# Fitting a nanobody to a stress-response barrel protein

A glutamate sits on a helix of a stress-response A/B barrel domain-containing protein from Nautiliaceae, and the starting nanobody's CDR2 loop gathers around it. That acidic side chain belongs to a largely helical site, bordered by strands.

Target sequence, possibly one domain of the protein: MIKHVVIFKTQKNAPLNEFKKRIEDLKIYIKEIKSIEVGIDIRFDKNPSDFCVITKVENIKDLEIYATHPKHLEVIEFIKPYIKERCVVDYEK

Starting nanobody: DVQLVESGGGLVQPGGSLRLSCAASESILSKDPMAWYRQGPGEQRELVAVITPRGFTRYADSVKGRFTISRDNAKNMVYLLMSNLRPEDTAVYYCNRVWHIPWGQGTQVTVSS

The glutamate is the target's E64. Farther along, the nanobody's CDR3 meets the target around I76 and K80. Numbering runs sequentially along each chain and follows no antibody scheme.

All structures and binding outcomes here are computed, and none comes from an experiment. Each trial makes substitutions in the template, the best nanobody so far, and is judged against it.

## Trial 1: R to Q at position 58

The binder's R58, in CDR2, lies against the target's T68, H69 and P70. What does a shorter, neutral glutamine do here?

Prediction: The design ranks about level, and the template stays. Q58 touches only T68, and the binder's T52 loses its hydrogen bond to E64. Those contacts seem to matter little in this template.

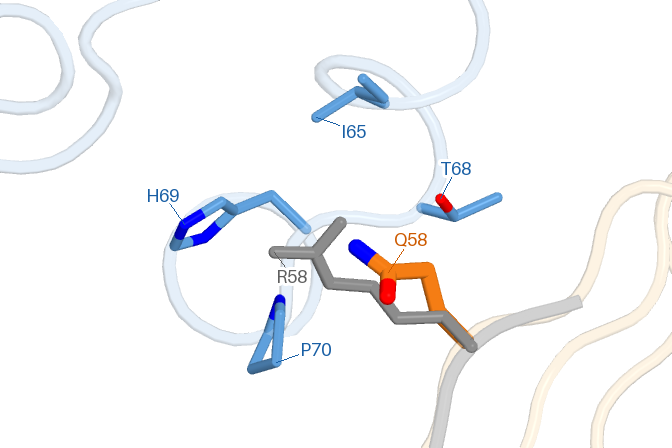
R to Q at position 58 beside the target's I65, T68, H69 and P70, with the old side chain gray, the new one orange and target residues blue. Dashes in these pictures mark polar contacts in a single prediction; the text goes by what most predictions agree on, which may be fewer bonds.

## Trial 2: R to P at position 58, V to P at position 98

Alongside R58, this trial changes CDR3's V98, which contacts the target's L73 and I76 and hydrogen-bonds to K80 through its backbone. How do two prolines fare?

Prediction: The pair ranks worse and is dropped. The model cannot place the binder reliably. Proline restricts the backbone and lacks an amide hydrogen, which could disturb either position.

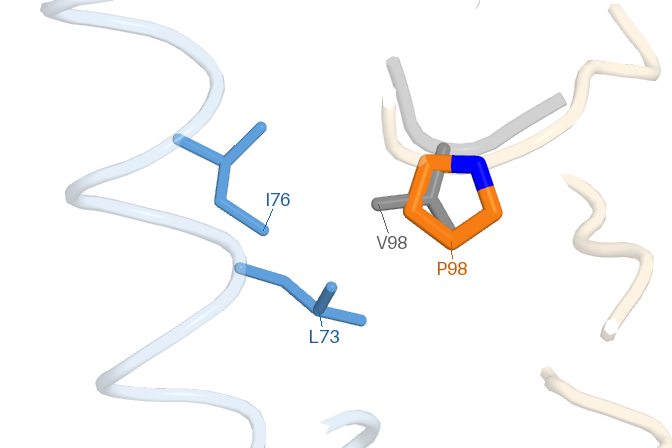
V to P at position 98, with the target's L73 and I76.

## Trial 3: R to E at position 97

The binder's R97, in CDR3, only grazes the target's K80. What follows from reversing its charge?

Prediction: Binding is predicted to improve greatly, and this becomes the template. E97 still just brushes K80, but the binder's D32 gains a salt bridge to the target's R86, and T52 settles against E64. The binder gives up Y37's hydrogen bond to E77, R54's salt bridge to E64 and V98's contact with I76. Removing a positive charge near K80 and R86 plausibly relieves repulsion.

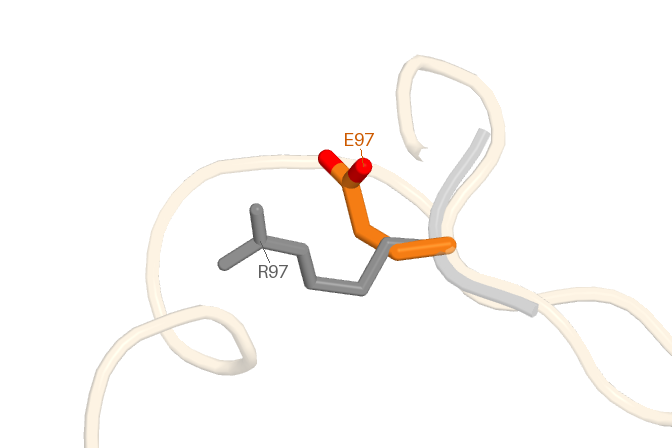
R to E at position 97, with no target residue close enough to draw.

## Trial 4: F to I at position 56

In CDR2, F56 rests across the target's E64, I65 and T68. Can isoleucine do the same job?

Prediction: This is a far poorer predicted binder, with no dependable pose, and it is discarded. Isoleucine is hydrophobic too, but its branched shape probably cannot cover the helix as a flat ring does.

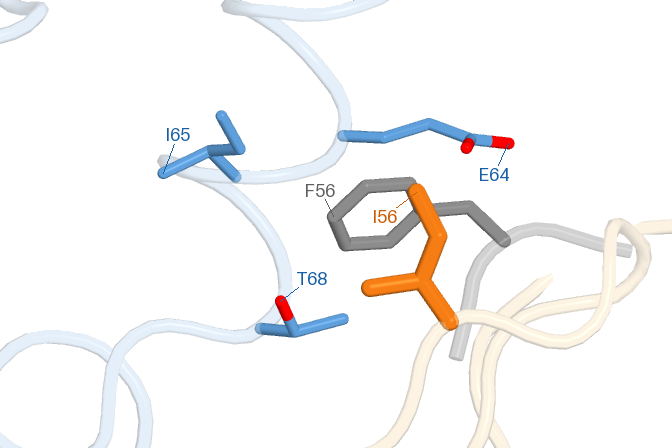
F to I at position 56, with the target's E64, I65 and T68.

## Trial 5: L to I at position 29, R to L at position 54

CDR1's L29 has no lasting contact with the target, while CDR2's R54 leans on the target's I60 and E64. What do these substitutions do together?

Prediction: The effect is negative, so neither is kept. I29 remains off the interface, and L54 touches E64 but misses I60. That loss may contribute, though the pair cannot be separated here.

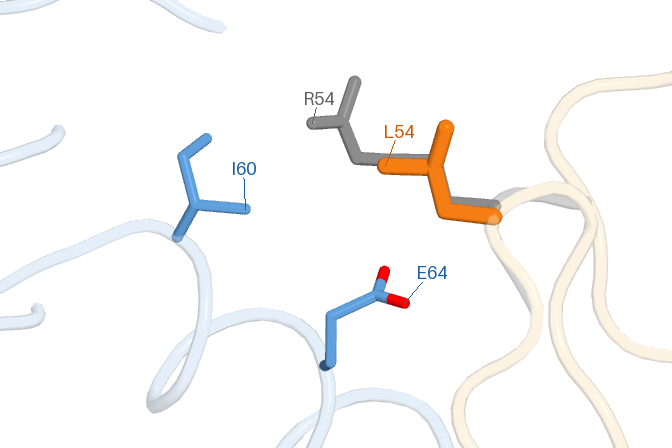
R to L at position 54, with the target's I60 and E64.

## Trial 6: T to A at positions 52 and 57

The binder's T52 touches and hydrogen-bonds to the target's E64, whereas T57 makes no consistent contact. What happens when both shrink?

Prediction: The design ranks better and becomes the template. A52 retains contact with E64 without the hydrogen bond, and A57 stays clear of the target. The binder's R54 gains a backbone hydrogen bond to E64 and R58 bonds to I65's backbone, while L47 leaves L73. CDR2 may now sit more snugly, although either alanine could be responsible.

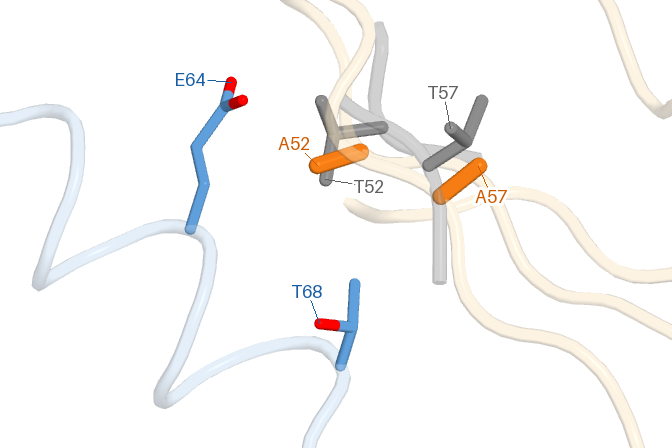
T to A at positions 52 and 57, with the target's E64 and T68.

## Trial 7: R to L at position 54

R54 now contacts the target's I60 and E64, with a backbone hydrogen bond to the latter. How does leucine fare alone in this template?

Prediction: It is more likely to bind, by the model, and is carried forward. L54 preserves all those interactions, and the binder's G55 adds a backbone hydrogen bond to E64. Leucine suits the nonpolar I60, which it missed in trial 5. The different outcome may reflect the reshaped CDR2 or the absence of I29.

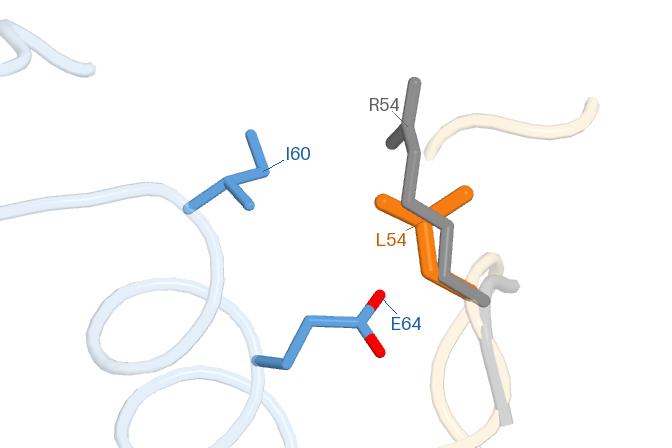
R to L at position 54, with the target's I60 and E64.

## Trial 8: R to T at position 58

R58 now hydrogen-bonds to the backbone of the target's I65 and T68 and to T68's side chain, while also contacting H69 and P70. Can threonine stand in?

Prediction: The substitution is predicted to impair binding and is set aside. T58 merely skims T68, apparently too short to reach the other partners. Arginine has more bonds to lose than it did in trial 1.

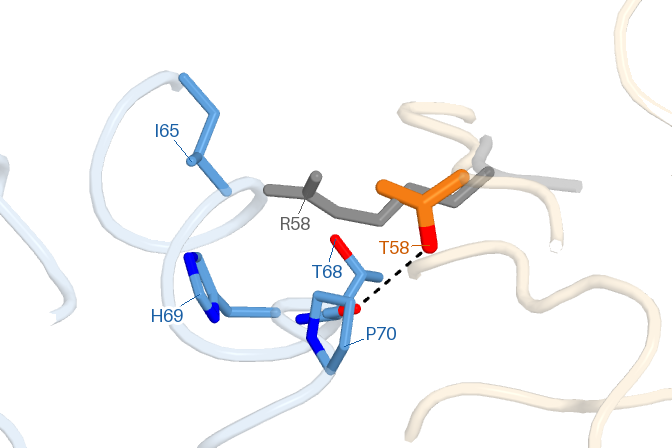
R to T at position 58, with the target's I65, T68, H69 and P70.

## Trial 9: L to I at position 29

The binder's L29 still has no regular partner on the target. Does its isomer make a difference?

Prediction: The ranking is essentially unchanged, and L29 stays. I29 finds no partner either, so this substitution alone seems an unlikely explanation for trial 5.

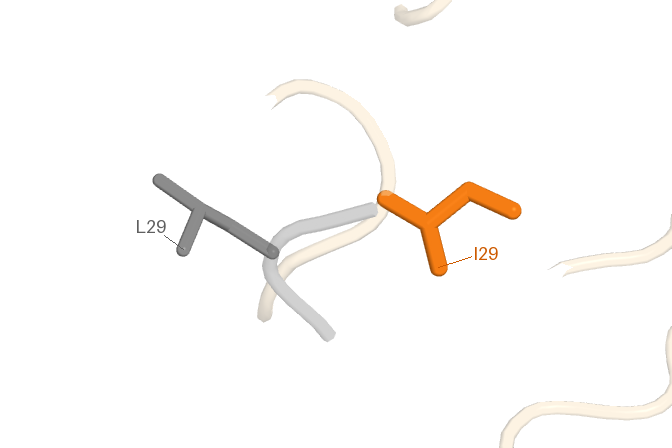
L to I at position 29, with the old binder laid onto the new pose and no target residue near enough to draw.

## Trial 10: P to M at position 33, R to Y at position 58

CDR1's P33 sits against the target's A67 and T68, and R58 holds its hydrogen bonds to I65 and T68. How do methionine and tyrosine compare?

Prediction: The pair ranks far worse and is rejected. M33 touches only A67, while Y58 meets T68, P70 and L73 without hydrogen bonds. The binder's V50 and F56 leave T68, and A52 leaves E64. New contacts from Y37 to E77, L47 to L73 and F56 to K61 suggest a shifted pose, which either substitution might cause.

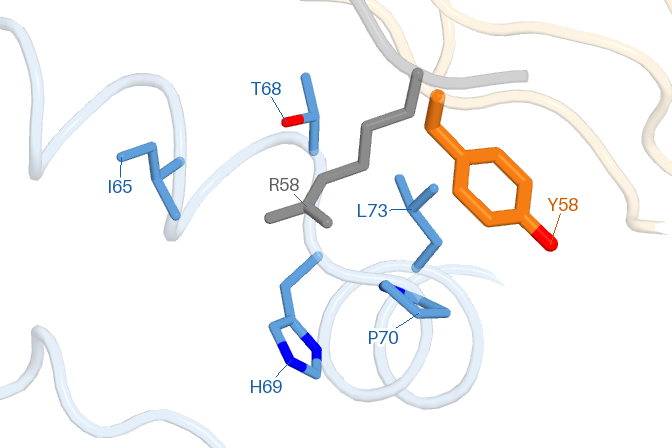
R to Y at position 58, with the target's I65, T68, H69, P70 and L73.

## Trial 11: D to E at position 32, I to P at position 101

The binder's D32 forms a salt bridge with the target's R86, and I101 lies against K80. What comes of a longer acid and a rigid proline?

Prediction: Binding is much less likely, by the model, so the template stands. Both interactions survive, and the binder's V98 regains I76 while P33 loses T68. These modest shifts do not explain so large a drop, though proline may strain CDR3.

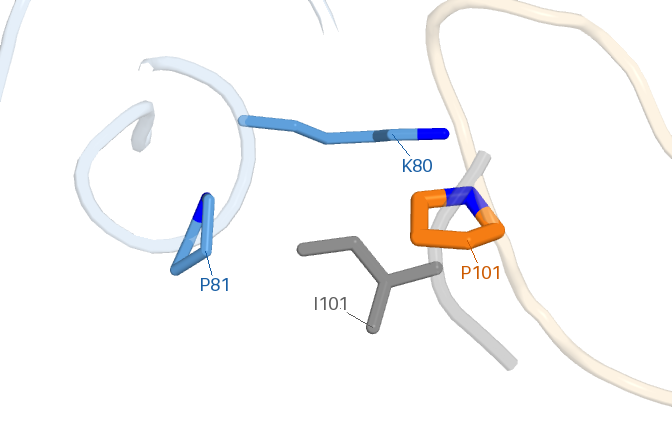
I to P at position 101, with the target's K80 and P81.

## Trial 12: A to L at position 52, R to I at position 58

The binder's A52 nestles against the target's E64, and R58 spans I65 to P70. What do two bulky aliphatic residues bring?

Prediction: The effect is strongly negative, and both are dropped. No trustworthy pose emerges. Leucine may crowd E64, and isoleucine cannot supply arginine's side-chain hydrogen bonds, but their shares are unknown.

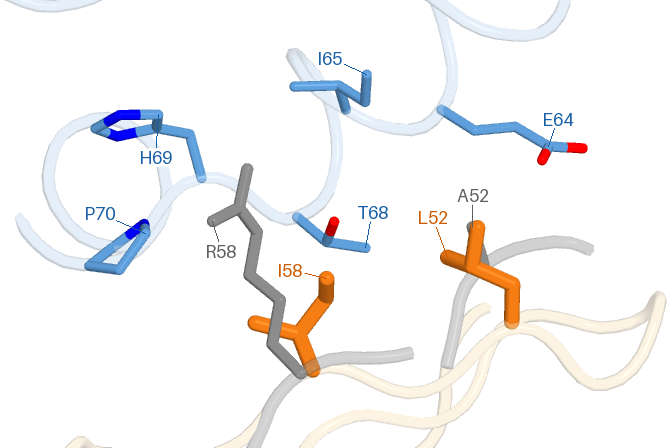
A to L at position 52 and R to I at position 58, with the target's E64, I65, T68, H69 and P70.

## Trial 13: F to M at position 56

F56 covers the target's E64, I65 and T68, and its backbone hydrogen-bonds to E64. Is flexible methionine a match for it?

Prediction: Methionine gives a poorer predicted binder and is not kept. M56 maintains the backbone bond and touches E64 and I65, but loses T68. A slender chain probably covers less of the helix than a ring.

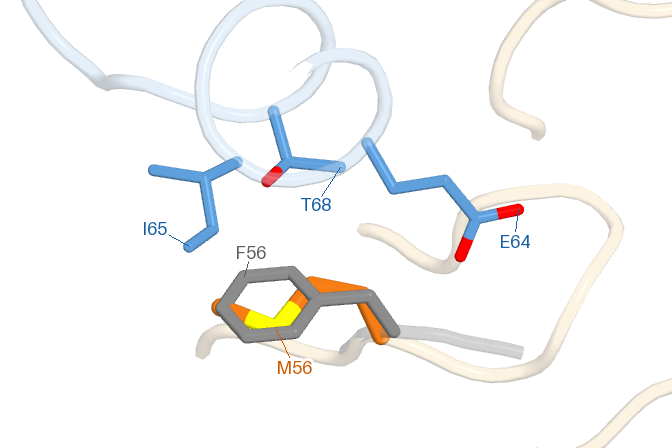
F to M at position 56, with the target's E64, I65 and T68.

## Trial 14: A to S at position 52

A52 offers the target's E64 only a methyl group. What does adding a hydroxyl do?

Prediction: The design ranks much worse, and alanine stays. S52 touches and hydrogen-bonds to E64, but the binder's G55 and F56 lose their backbone bonds to it, and R58 loses its bond to I65. The hydroxyl appears to compete with the loop's backbone for the glutamate.

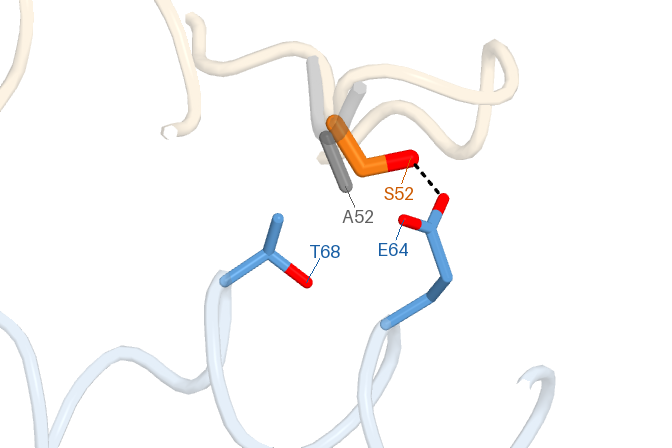
A to S at position 52, with the target's E64 and T68.

## Trial 15: D to E at position 32, F to Y at position 56

The binder's D32 pairs with the target's R86, while F56 lies over E64, I65 and T68. How do their close chemical relatives perform?

Prediction: The effect is about neutral, leaving the template in place. E32 keeps the salt bridge, and Y56 reproduces phenylalanine's interactions. An acid and an aromatic ring seem sufficient, which casts suspicion on the proline in trial 11.

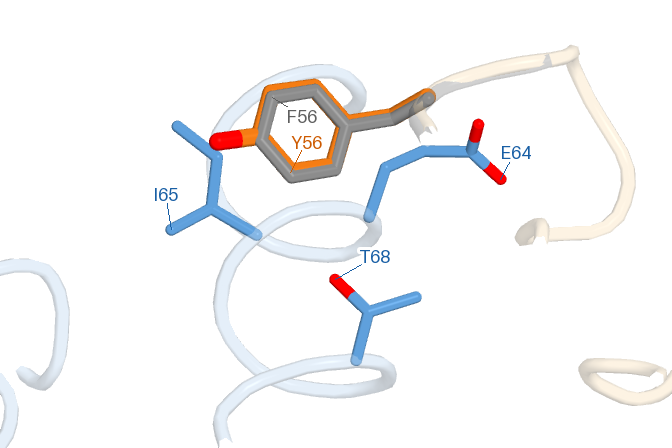
F to Y at position 56, with the target's E64, I65 and T68.

## Trial 16: A to T at position 52

A52 touches the target's E64 without hydrogen-bonding to it. What if the original threonine returns?

Prediction: Threonine is predicted to impair binding severely and is discarded. T52 bonds to E64 again, while the binder's L54 and G55 lose their backbone bonds to it. P33 also leaves T68, and L47 regains L73. As with serine, a hydroxyl seems to displace better interactions, suggesting that position 52 drove the gain in trial 6.

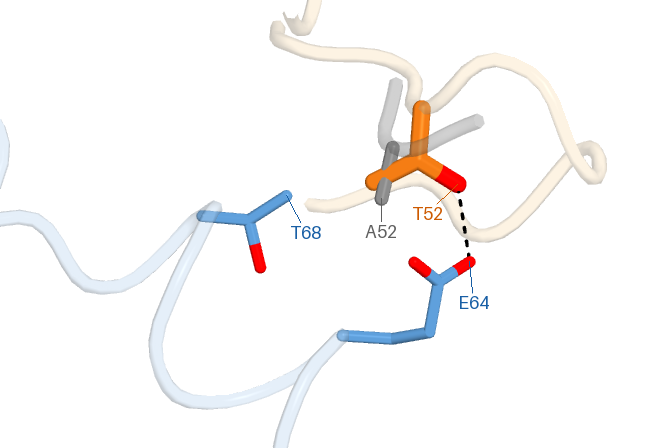
A to T at position 52, with the target's E64 and T68.

## Trial 17: F to D at position 56, I to V at position 101

The binder's F56 spreads over the target's E64, I65 and T68, and I101 meets K80. What is the effect of two smaller side chains, one charged?

Prediction: This is a much poorer predicted binder, and neither substitution is retained. V101 still meets K80, but D56 makes only glancing contact. The binder's G55 loses its bond to E64, and R58 its bond to I65. Aspartate is the likelier cause, since it removes the ring and puts an acid beside E64, but it is not tested alone.

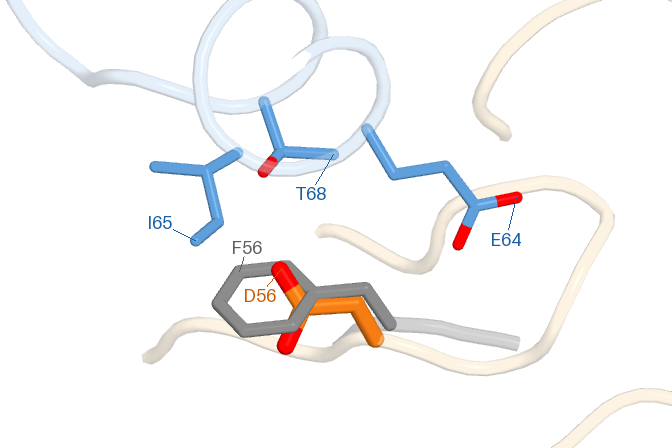
F to D at position 56, with the target's E64, I65 and T68.

## Trial 18: R to S at position 58

R58 hydrogen-bonds to the target's I65 and T68 and lies along H69 and P70. How does a small polar serine compare?

Prediction: Serine ranks worse, so arginine remains. S58 only brushes T68 and P70, though the binder's L47 regains L73. Like threonine, it probably lacks the necessary reach.

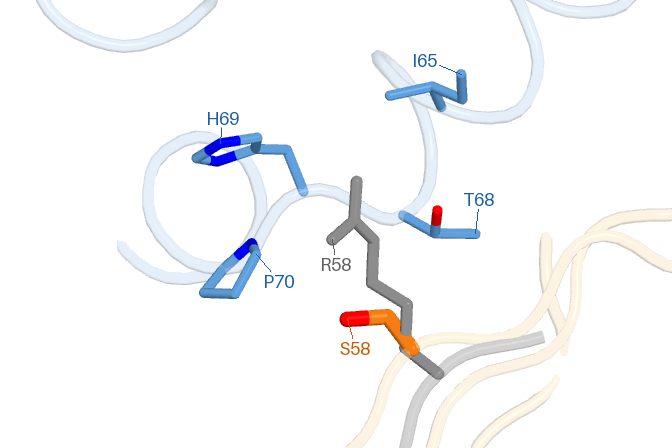
R to S at position 58, with the target's I65, T68, H69 and P70.

## The final design

The best design comes from trial 7. It carries T to A at positions 52 and 57, R to L at position 54 and R to E at position 97. It ranks far better than the start, and the model is confident in its interface.

Final nanobody: DVQLVESGGGLVQPGGSLRLSCAASESILSKDPMAWYRQGPGEQRELVAVIAPLGFARYADSVKGRFTISRDNAKNMVYLLMSNLRPEDTAVYYCNEVWHIPWGQGTQVTVSS

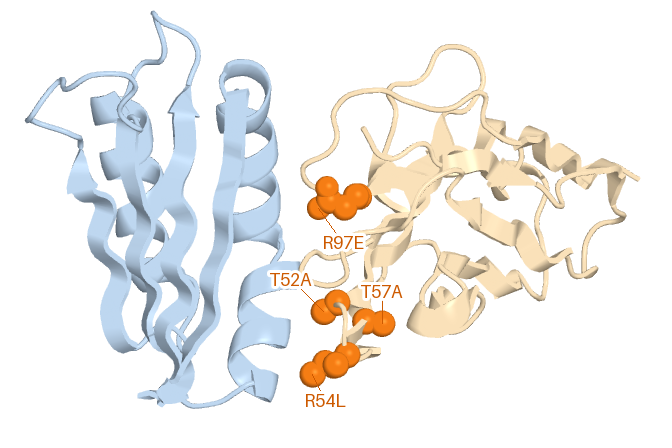
The final complex, with the target pale blue, the binder pale orange and side chains that differ from the start as orange spheres.

## What this target wants

The predictions favor a CDR2 that holds the target's E64 through the backbone of binder positions 54 to 56. That goes with a small alanine at 52 and, in that setting, leucine at 54 against I60. Position 56 does best with an aromatic ring over E64, I65 and T68. Once the loop sits this way, arginine at 58 is preferred for its reach to I65 and T68.

Near the target's K80 and R86, the model favors glutamate over arginine at binder position 97, with an acid at 32 pairing with R86. CDR3's W99 lies among the target's F8, I76, I79, K80 and R86, and the backbone of V98 and H100 bonds to K80. W99 is never varied, so its importance is inferred from contacts alone.

The predictions argue against a hydroxyl at binder position 52, non-aromatic residues at 56 and short side chains at 58. New prolines in CDR3 also look risky, although they are tested only alongside other substitutions.